Researcher: The target is a phage tail protein: MAQSTILAAGVTAATSTDIDINNSQTVNVGIFGADGARLPRNVSFLIVMDTPDAPIPIAQIGLMSPVINLSGPGTFRVIRPAYTGAAFGVFLDGHG

The starting nanobody, numbered sequentially along its chain, is: QVQLVEYGGGSVQAGGYLRLSCVASGSISIFIGMGWYRQAPGKERELVASILSNDYLFYADSVKGRFTISRDNAKNTVYLQMNSLKPEDTAVYYCAAVIYSGTYKFYWGQGTQVTVSS

In silico complex, binder last:
């Protein structure tokens, strides 16, 4: 599986395209920015899963955890807060 | 089986405080997250605060600086300290938990009413 960008680099509040993981497969979800850029330590992107009642947070990514392995099944999205600093986006890589 | 029970709801005047607790019991492995949601009549259920297994904390903008989520792992309990309460905080508050064991399982409490009068 090839890498894809699911949220373009930026600093504004935004939500990624959907991450659909079928069966018990996994994907890597991570942040990306320009070479040498660092996300501010107090900024995290939240990963939520769809449920019938409300989206539920299951993970976060940020400076200290820039890539995680996300397990299915489920539909997920990444939420970037607005912040000041270097622009960061979100990539999706692989099925496990 | 996981069961969640909320405690600490009630009525208070604006400017007051309440502390909610959510006790998890049953066949519990490791939660990946627990949190508090609220639903006012005629509105969608909204996330208020969440704490992930790695201790990451999330707060809705409407409660930042006023509400604090915390956890006691030894008791499988999550707390919501609600300070500087406003009439707009009036809602049924639900505890939720997420477990992963090859699939995601979500558990909700029955809810506890919080009423803030002016």
């Amino acid at each position: 599986m090839a890498q894809s960008t699911i949220l373009a680099a930026g600093v504004t509040a935004a939500t990624s395209t959907d991450i659909d993981i079928n069966n018990s497969q996994t994907v890597n979800v991570g942040i990306f920015g320009a070479d040498g850029a660092r996300l501010p330590r107090n900024v995290s992107f939240l990963i939520v899963m769809d449920t019938p009642d409300a989206p539920i947070p299951i993970a976060q990514i940020g400076l200290m955890s820039p890539v995680i392995n996300l397990s299915g099944p489920g539909t997920f999205r990444v939420i970037r807060p607005a912040y000041t600093g270097a622009a960061f986006g979100v990539f999706l890589d692989g099925h496990g | 089986q996981v069961q969640l029970v909320e405690y600490g709801g009630g009525s208070v005047q604006a400017g007051g405080y309440l502390r909610l607790s959510c006790v998890a019991s049953g066949s519990i492995s490791i939660f990946i997250g627990m949190g508090w949601y609220r639903q006012a009549p005629g509105k969608e259920r909204e996330l208020v605060a969440s704490i992930l297994s790695n201790d990451y904390l999330f707060y809705a903008d409407s409660v930042k600086g006023r509400f604090t989520i915390s956890r006691d792992n030894a008791k499988n309990t999550v707390y919501l300290q609600m300070n500087s309460l406003k009439p707009e905080d009036t809602a049924v508050y639900y505890c939720a938990a997420v477990i992963y064991s090859g699939t995601y399982k979500f558990y909700w409490g029955q809810g506890t009413q919080v009423t803030v009068s002016s």

Modeller: Every structure and binding outcome here is computed, not measured.

Researcher: The first step is Tyr56Phe + Leu57Ile + Phe58Val in the binder's CDR2. What happens?

Modeller: Tyr56 lies against target Ser44 and Gln60, Phe58 meets target Leu46, and Leu57 has no stable contact. The variant is predicted to bind more tightly and becomes the working design. The new side chains keep the same partners, while binder Trp108 gains target Ile56 and binder Tyr37 loses a hydrogen bond. No single mutation can be credited.

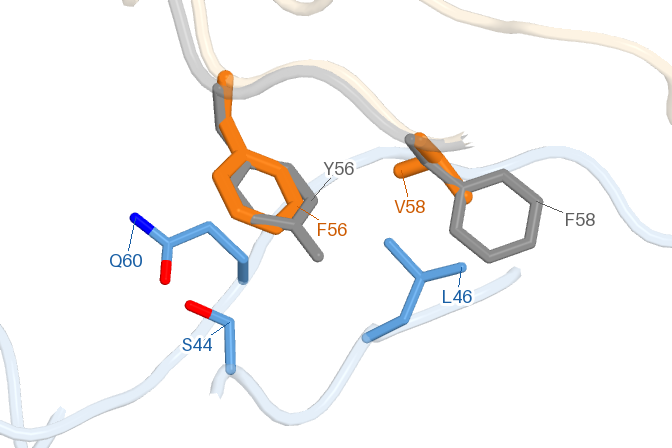
Tyr56Phe + Phe58Val, with old side chains gray, new ones orange, and target Ser44, Leu46 and Gln60 blue. In every panel, a dashed line is a polar contact in that particular model; the text counts only contacts that most of the models share.

Researcher: Binder Ser50 touches target Pro57. What about Ser50Phe?

Modeller: It is predicted to be helpful and is carried forward. The ring reaches target Ile56 as well as Pro57, probably burying more nonpolar surface. Binder Tyr37 regains its hydrogen bond to the target's Pro55 backbone, though binder Leu47 and Tyr100 lose contacts.

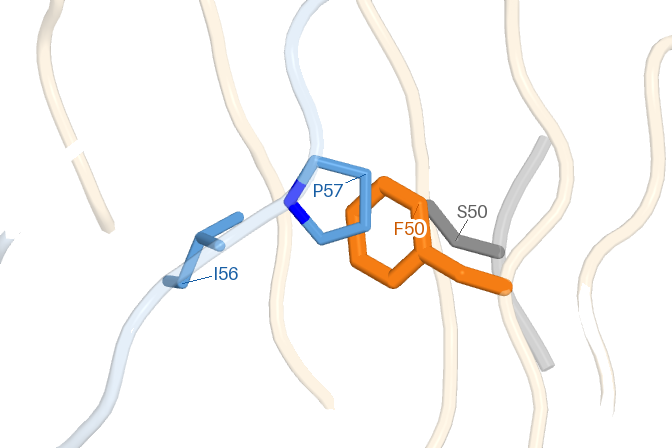
Ser50Phe beside target Ile56 and Pro57.

Researcher: And Ser101Thr + Thr103Gly + Phe106Val, in CDR3?

Modeller: Ser101 has no lasting contact, Thr103 grazes target Pro73, and Phe106 covers target Met49, Thr51 and Ile56. Tighter binding is predicted, so all three mutations join the working design. Val106 retains Thr51 and Ile56, and Gly103 brushes target Gly72. These contacts don't explain the gain.

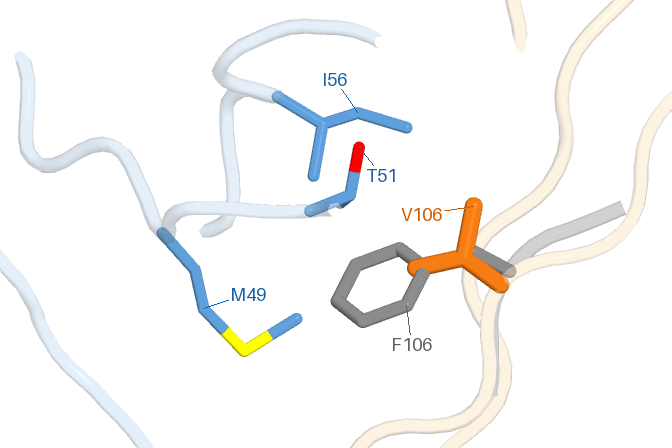
Phe106Val with target Met49, Thr51 and Ile56.

Researcher: Binder Phe56 rests on target Ser44 and Gln60. How does Phe56Met fare?

Modeller: It is predicted to bind more weakly, so Phe56 stays. Methionine keeps both partners and adds target Leu46, but a flexible chain may suit this surface less than a rigid ring.

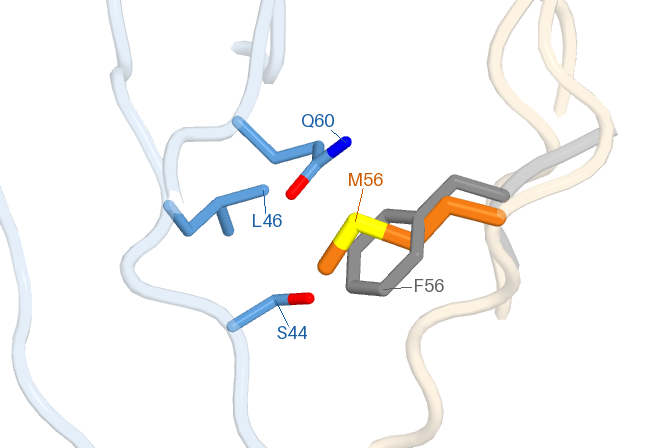
Phe56Met with target Ser44, Leu46 and Gln60.

Researcher: What about Phe50Val, where the ring spans target Ile56 and Pro57?

Modeller: That is predicted to be harmful and is dropped. Valine reaches only Pro57, and binder Tyr37, Val98 and Val106 also lose contacts. It seems too short to replace the ring.

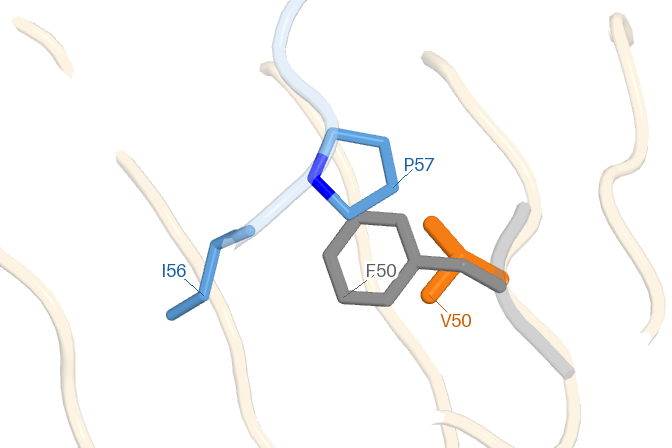
Phe50Val near target Ile56 and Pro57.

Researcher: Binder Val106 touches target Thr51 and Ile56. What does Val106Arg do?

Modeller: It is predicted to be harmless but no better, so valine remains. Arginine keeps Ile56 and hydrogen-bonds to target Thr51 and the Ala54 backbone. Losses elsewhere, including binder Phe50's contact with target Ile56, may offset those bonds.

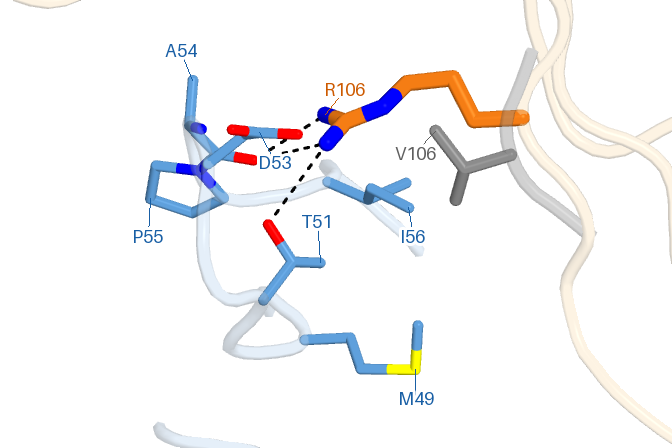
Val106Arg among target Thr51, Ala54, Ile56 and their neighbours.

Researcher: Next is Val98Thr + Tyr100Asn + Tyr104Glu.

Modeller: Val98 meets target Ile56, Tyr100 meets target Ser71, and Tyr104 nestles against target Met49, Ile58 and Phe76. This variant is predicted to bind much more weakly and is set aside. Thr98 only skims the target, Asn100 disengages, and Glu104 keeps just Met49. A charge on that hydrophobic patch is probably costly, though this step doesn't isolate it.

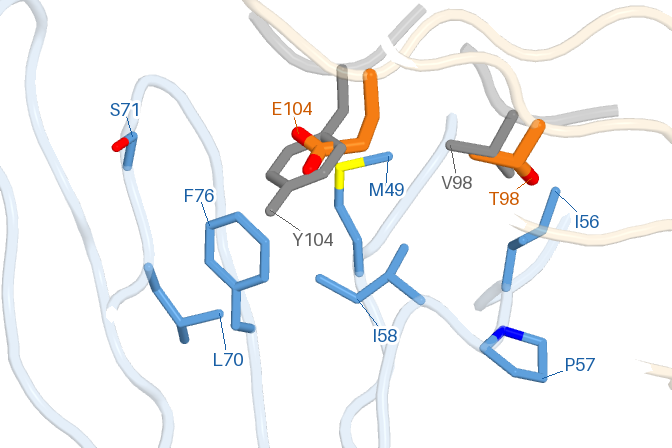
Tyr104Glu + Val98Thr with target residues including Met49, Ile56, Ile58 and Phe76.

Researcher: And Tyr100Pro alone, replacing the ring next to target Ser71?

Modeller: Predicted binding is about the same, and the working design keeps tyrosine. Proline makes no stable contact, while binder Tyr104 picks up Ser71 and binder Trp108 loses its hydrogen bond to target Asp53. The ring at position 100 appears dispensable.

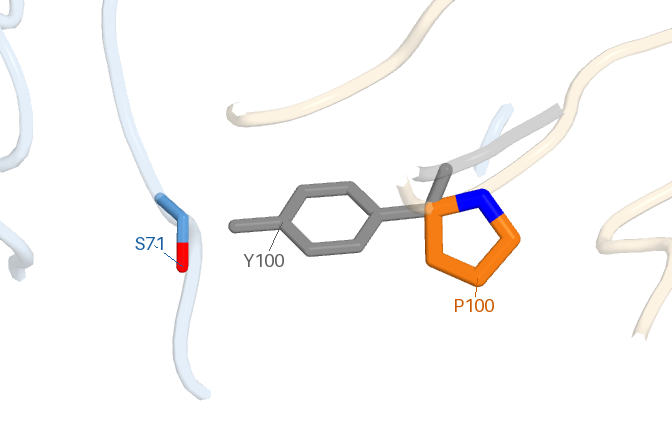
Tyr100Pro beside target Ser71.

Researcher: What about Leu52Val + Tyr100Gln + Tyr104Leu?

Modeller: Leu52 lies along target Pro57 through Gln60, while the tyrosines touch target Ser71 and the Met49, Ile58 and Phe76 patch. The combination is predicted to be very harmful and isn't kept. Val52 loses Gln60 and Gln100 loses Ser71, though Leu104 still reaches the patch. The smaller side chains may fit more loosely.

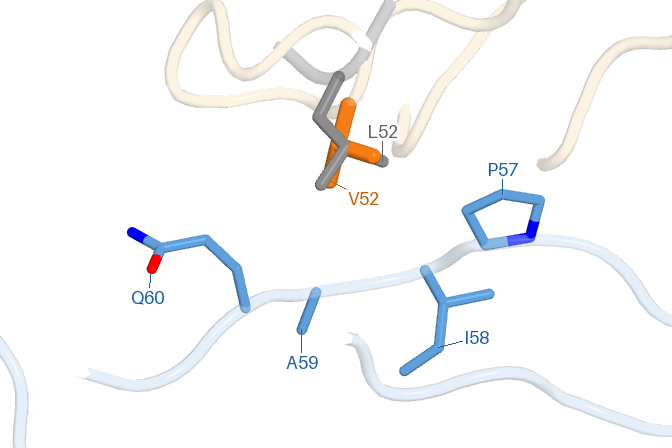
Leu52Val along target Pro57, Ile58, Ala59 and Gln60.

Researcher: How does Tyr104Leu do by itself, on that same patch?

Modeller: It is predicted to bind more weakly, so Tyr104 stays. Leucine has the same partners, suggesting that tyrosine's broad ring covers them better. The loss is smaller than in the previous step, so the other mutations there probably contributed.

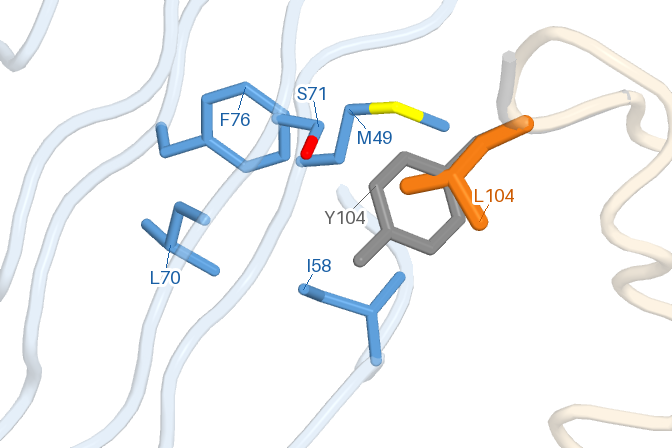
Tyr104Leu with target Met49, Ile58, Leu70, Ser71 and Phe76.

Researcher: Gly33, in the binder's CDR1, has no consistent target contact. What about Gly33Pro?

Modeller: It is predicted to be harmful, and glycine is retained. Proline makes no stable contact either, but binder Ile32 loses target Ile58 and binder Val98 loses target Ile56. Its constrained backbone may displace these neighbours.

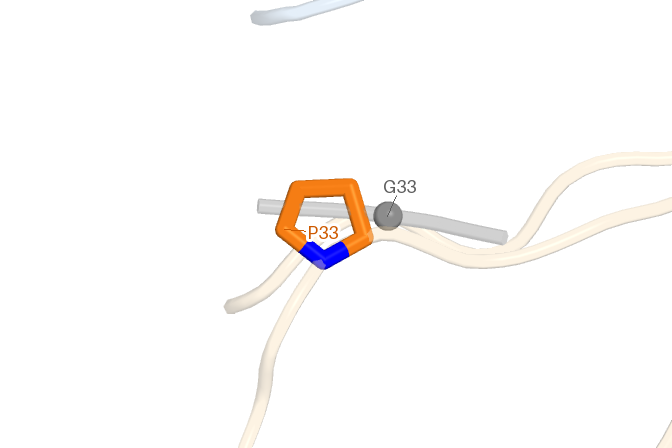
Gly33Pro, with no target residue close enough to draw.

Researcher: And Phe56Ile + Tyr100Asn + Tyr104Ser?

Modeller: Those rings touch target Ser44 and Gln60, Ser71, and the patch around Phe76, respectively. Much weaker binding is predicted, and the working design stands. No reliable pose emerges, so lost aromatic packing is only a plausible explanation.

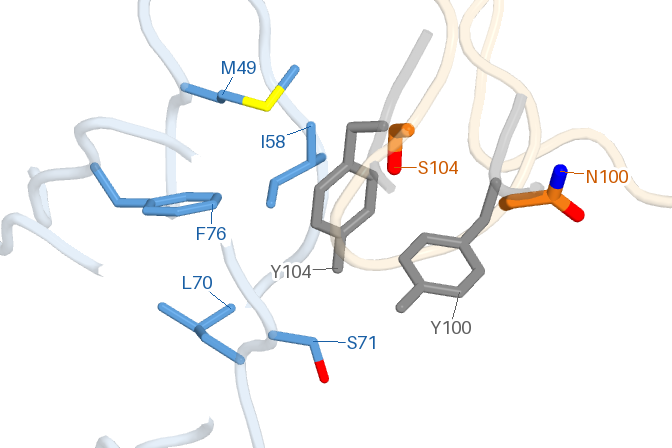
Tyr104Ser + Tyr100Asn with target Met49, Ile58, Leu70, Ser71 and Phe76.

Researcher: What comes of Ile32Lys + Phe56Tyr + Val106Tyr?

Modeller: Ile32 contacts target Ile58, Phe56 target Ser44 and Gln60, and Val106 target Thr51 and Ile56. The set is predicted to bind more weakly and is discarded. Tyr56 adds target Leu46 and Tyr106 adds target Pro52, but Lys32 hardly reaches Ile58. Trading a hydrophobic contact for a charge may outweigh the additions.

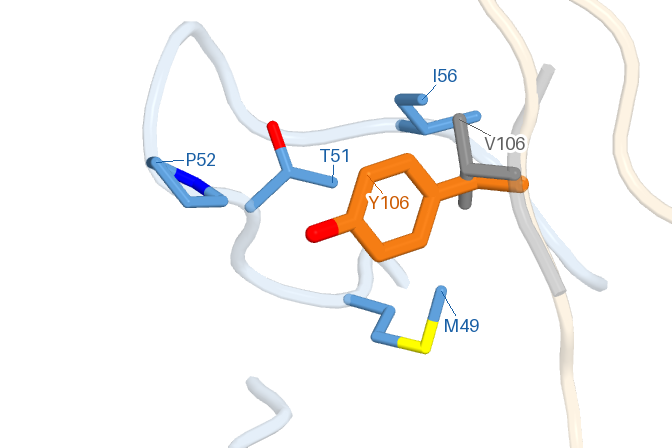
Val106Tyr with target Met49, Thr51, Pro52 and Ile56.

Researcher: How about Phe50Ser + Leu at position 57 + Arg at position 99, that is, Phe50Ser + Ile57Leu + Ile99Arg?

Modeller: Of the old residues, only Phe50 consistently touches the target, at Ile56 and Pro57. The step is predicted to be harmless, without a gain, and isn't adopted. Ser50 loses Ile56, while binder Tyr100 and Tyr104 gain hydrogen bonds to the target backbone. These may compensate, so phenylalanine's earlier advantage seems to depend on context.

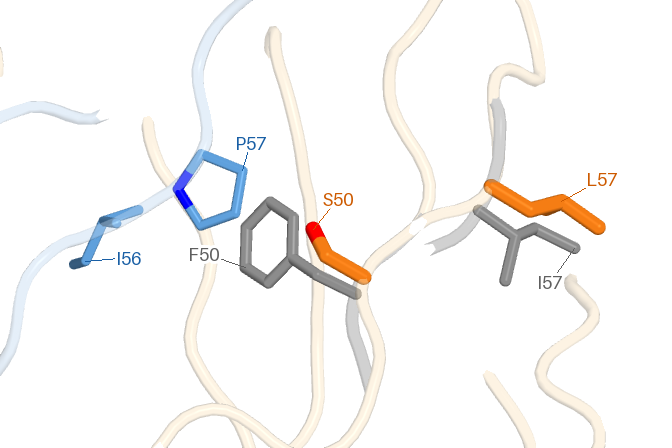
Phe50Ser + Ile57Leu with target Ile56 and Pro57.

Researcher: And Phe56Tyr + Val98Met + Val106Arg?

Modeller: Phe56 sits on target Ser44 and Gln60, and both valines touch target Ile56, with Val106 also on Thr51. This is predicted to be very harmful and is left behind. Those contacts persist, and Arg106 forms a salt bridge with target Asp53, but binder Arg45 loses Asp53 and binder Tyr37 loses Ile56. Since Val106Arg alone is neutral, the other mutations or their combination with it are likelier causes.

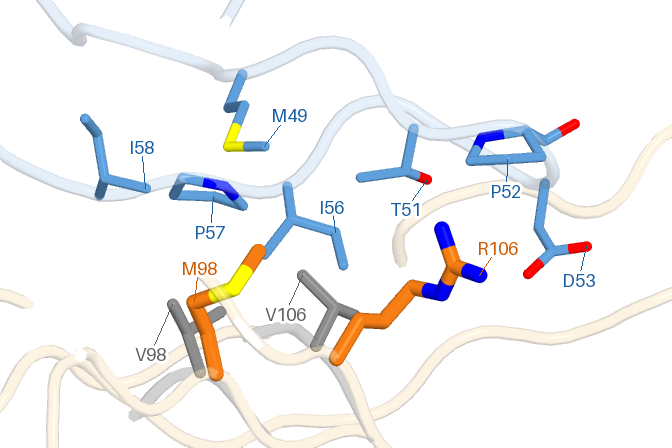
Val106Arg + Val98Met with target residues including Thr51, Pro52, Asp53 and Ile56.

Researcher: What about Ile32Leu + Leu52Arg + Phe56Tyr?

Modeller: Ile32 touches target Ile58, Leu52 follows target Pro57 through Gln60, and Phe56 meets target Ser44 and Gln60. The variant is predicted to bind far more weakly and isn't kept. It cannot be placed with confidence, but a long, charged arginine may fit poorly on that largely nonpolar stretch.

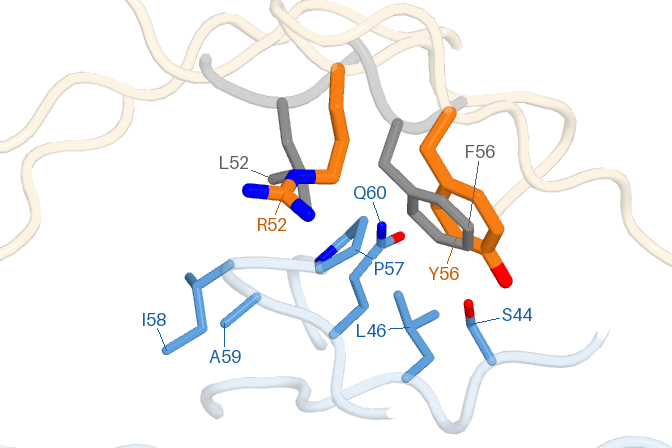
Leu52Arg + Phe56Tyr with target Ser44, Leu46 and Pro57 through Gln60.

Researcher: And Leu52Arg + Phe56Leu + Val98Leu?

Modeller: Leu52 and Phe56 start from those same contacts, and Val98 from target Ile56. Much weaker binding is predicted here too, leaving the working design unchanged. The pose is again uncertain. Leu52Arg is common to both steps, which makes it a suspect, but it never appears alone.

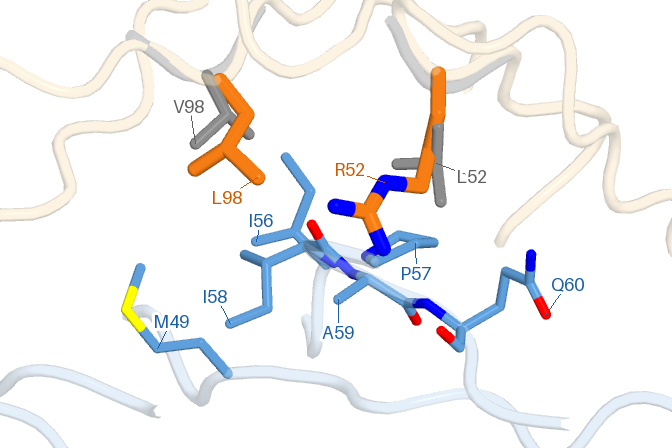
Leu52Arg + Val98Leu laid onto the working design's pose, with target Met49 and Ile56 through Gln60.

Researcher: Which design is best overall?

Modeller: The working design from the third step, carrying Ser50Phe + Tyr56Phe + Leu57Ile + Phe58Val + Ser101Thr + Thr103Gly + Phe106Val. It has a confidently modelled interface and is predicted to bind much more tightly than the start: QVQLVEYGGGSVQAGGYLRLSCVASGSISIFIGMGWYRQAPGKERELVAFILSNDFIVYADSVKGRFTISRDNAKNTVYLQMNSLKPEDTAVYYCAAVIYTGGYKVYWGQGTQVTVSS

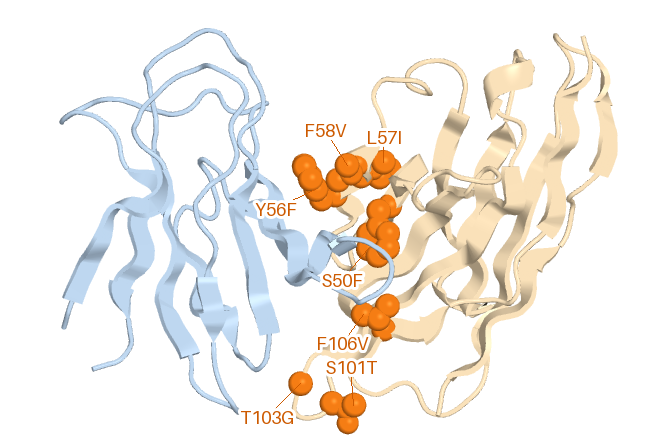
The whole final complex, with the target pale blue, the binder pale orange, and side chains that differ from the start as orange spheres.

Researcher: What does this target want from a binder?

Modeller: The predictions favor hydrophobic coverage of the target strand around Ile56, Pro57 and Ile58, supplied by binder Ile32, Phe50, Leu52, Val98 and Val106. In the binder's framework, Tyr37 hydrogen-bonds to the target's Pro55 backbone and Trp108 to target Asp53.

Single mutations favor aromatic rings at three binder positions: 104 against target Met49, Ile58 and Phe76; 56 against target Ser44 and Gln60; and 50, although serine there is tolerated in one combination. Binder position 100 accepts proline, and 106 accepts arginine.

The predictions argue against proline at binder position 33. Less certainly, because the mutations come in groups, they disfavor charges at 32, 52 and 104, and replacing Val98. Extra hydrogen bonds or a salt bridge do not guarantee tighter predicted binding.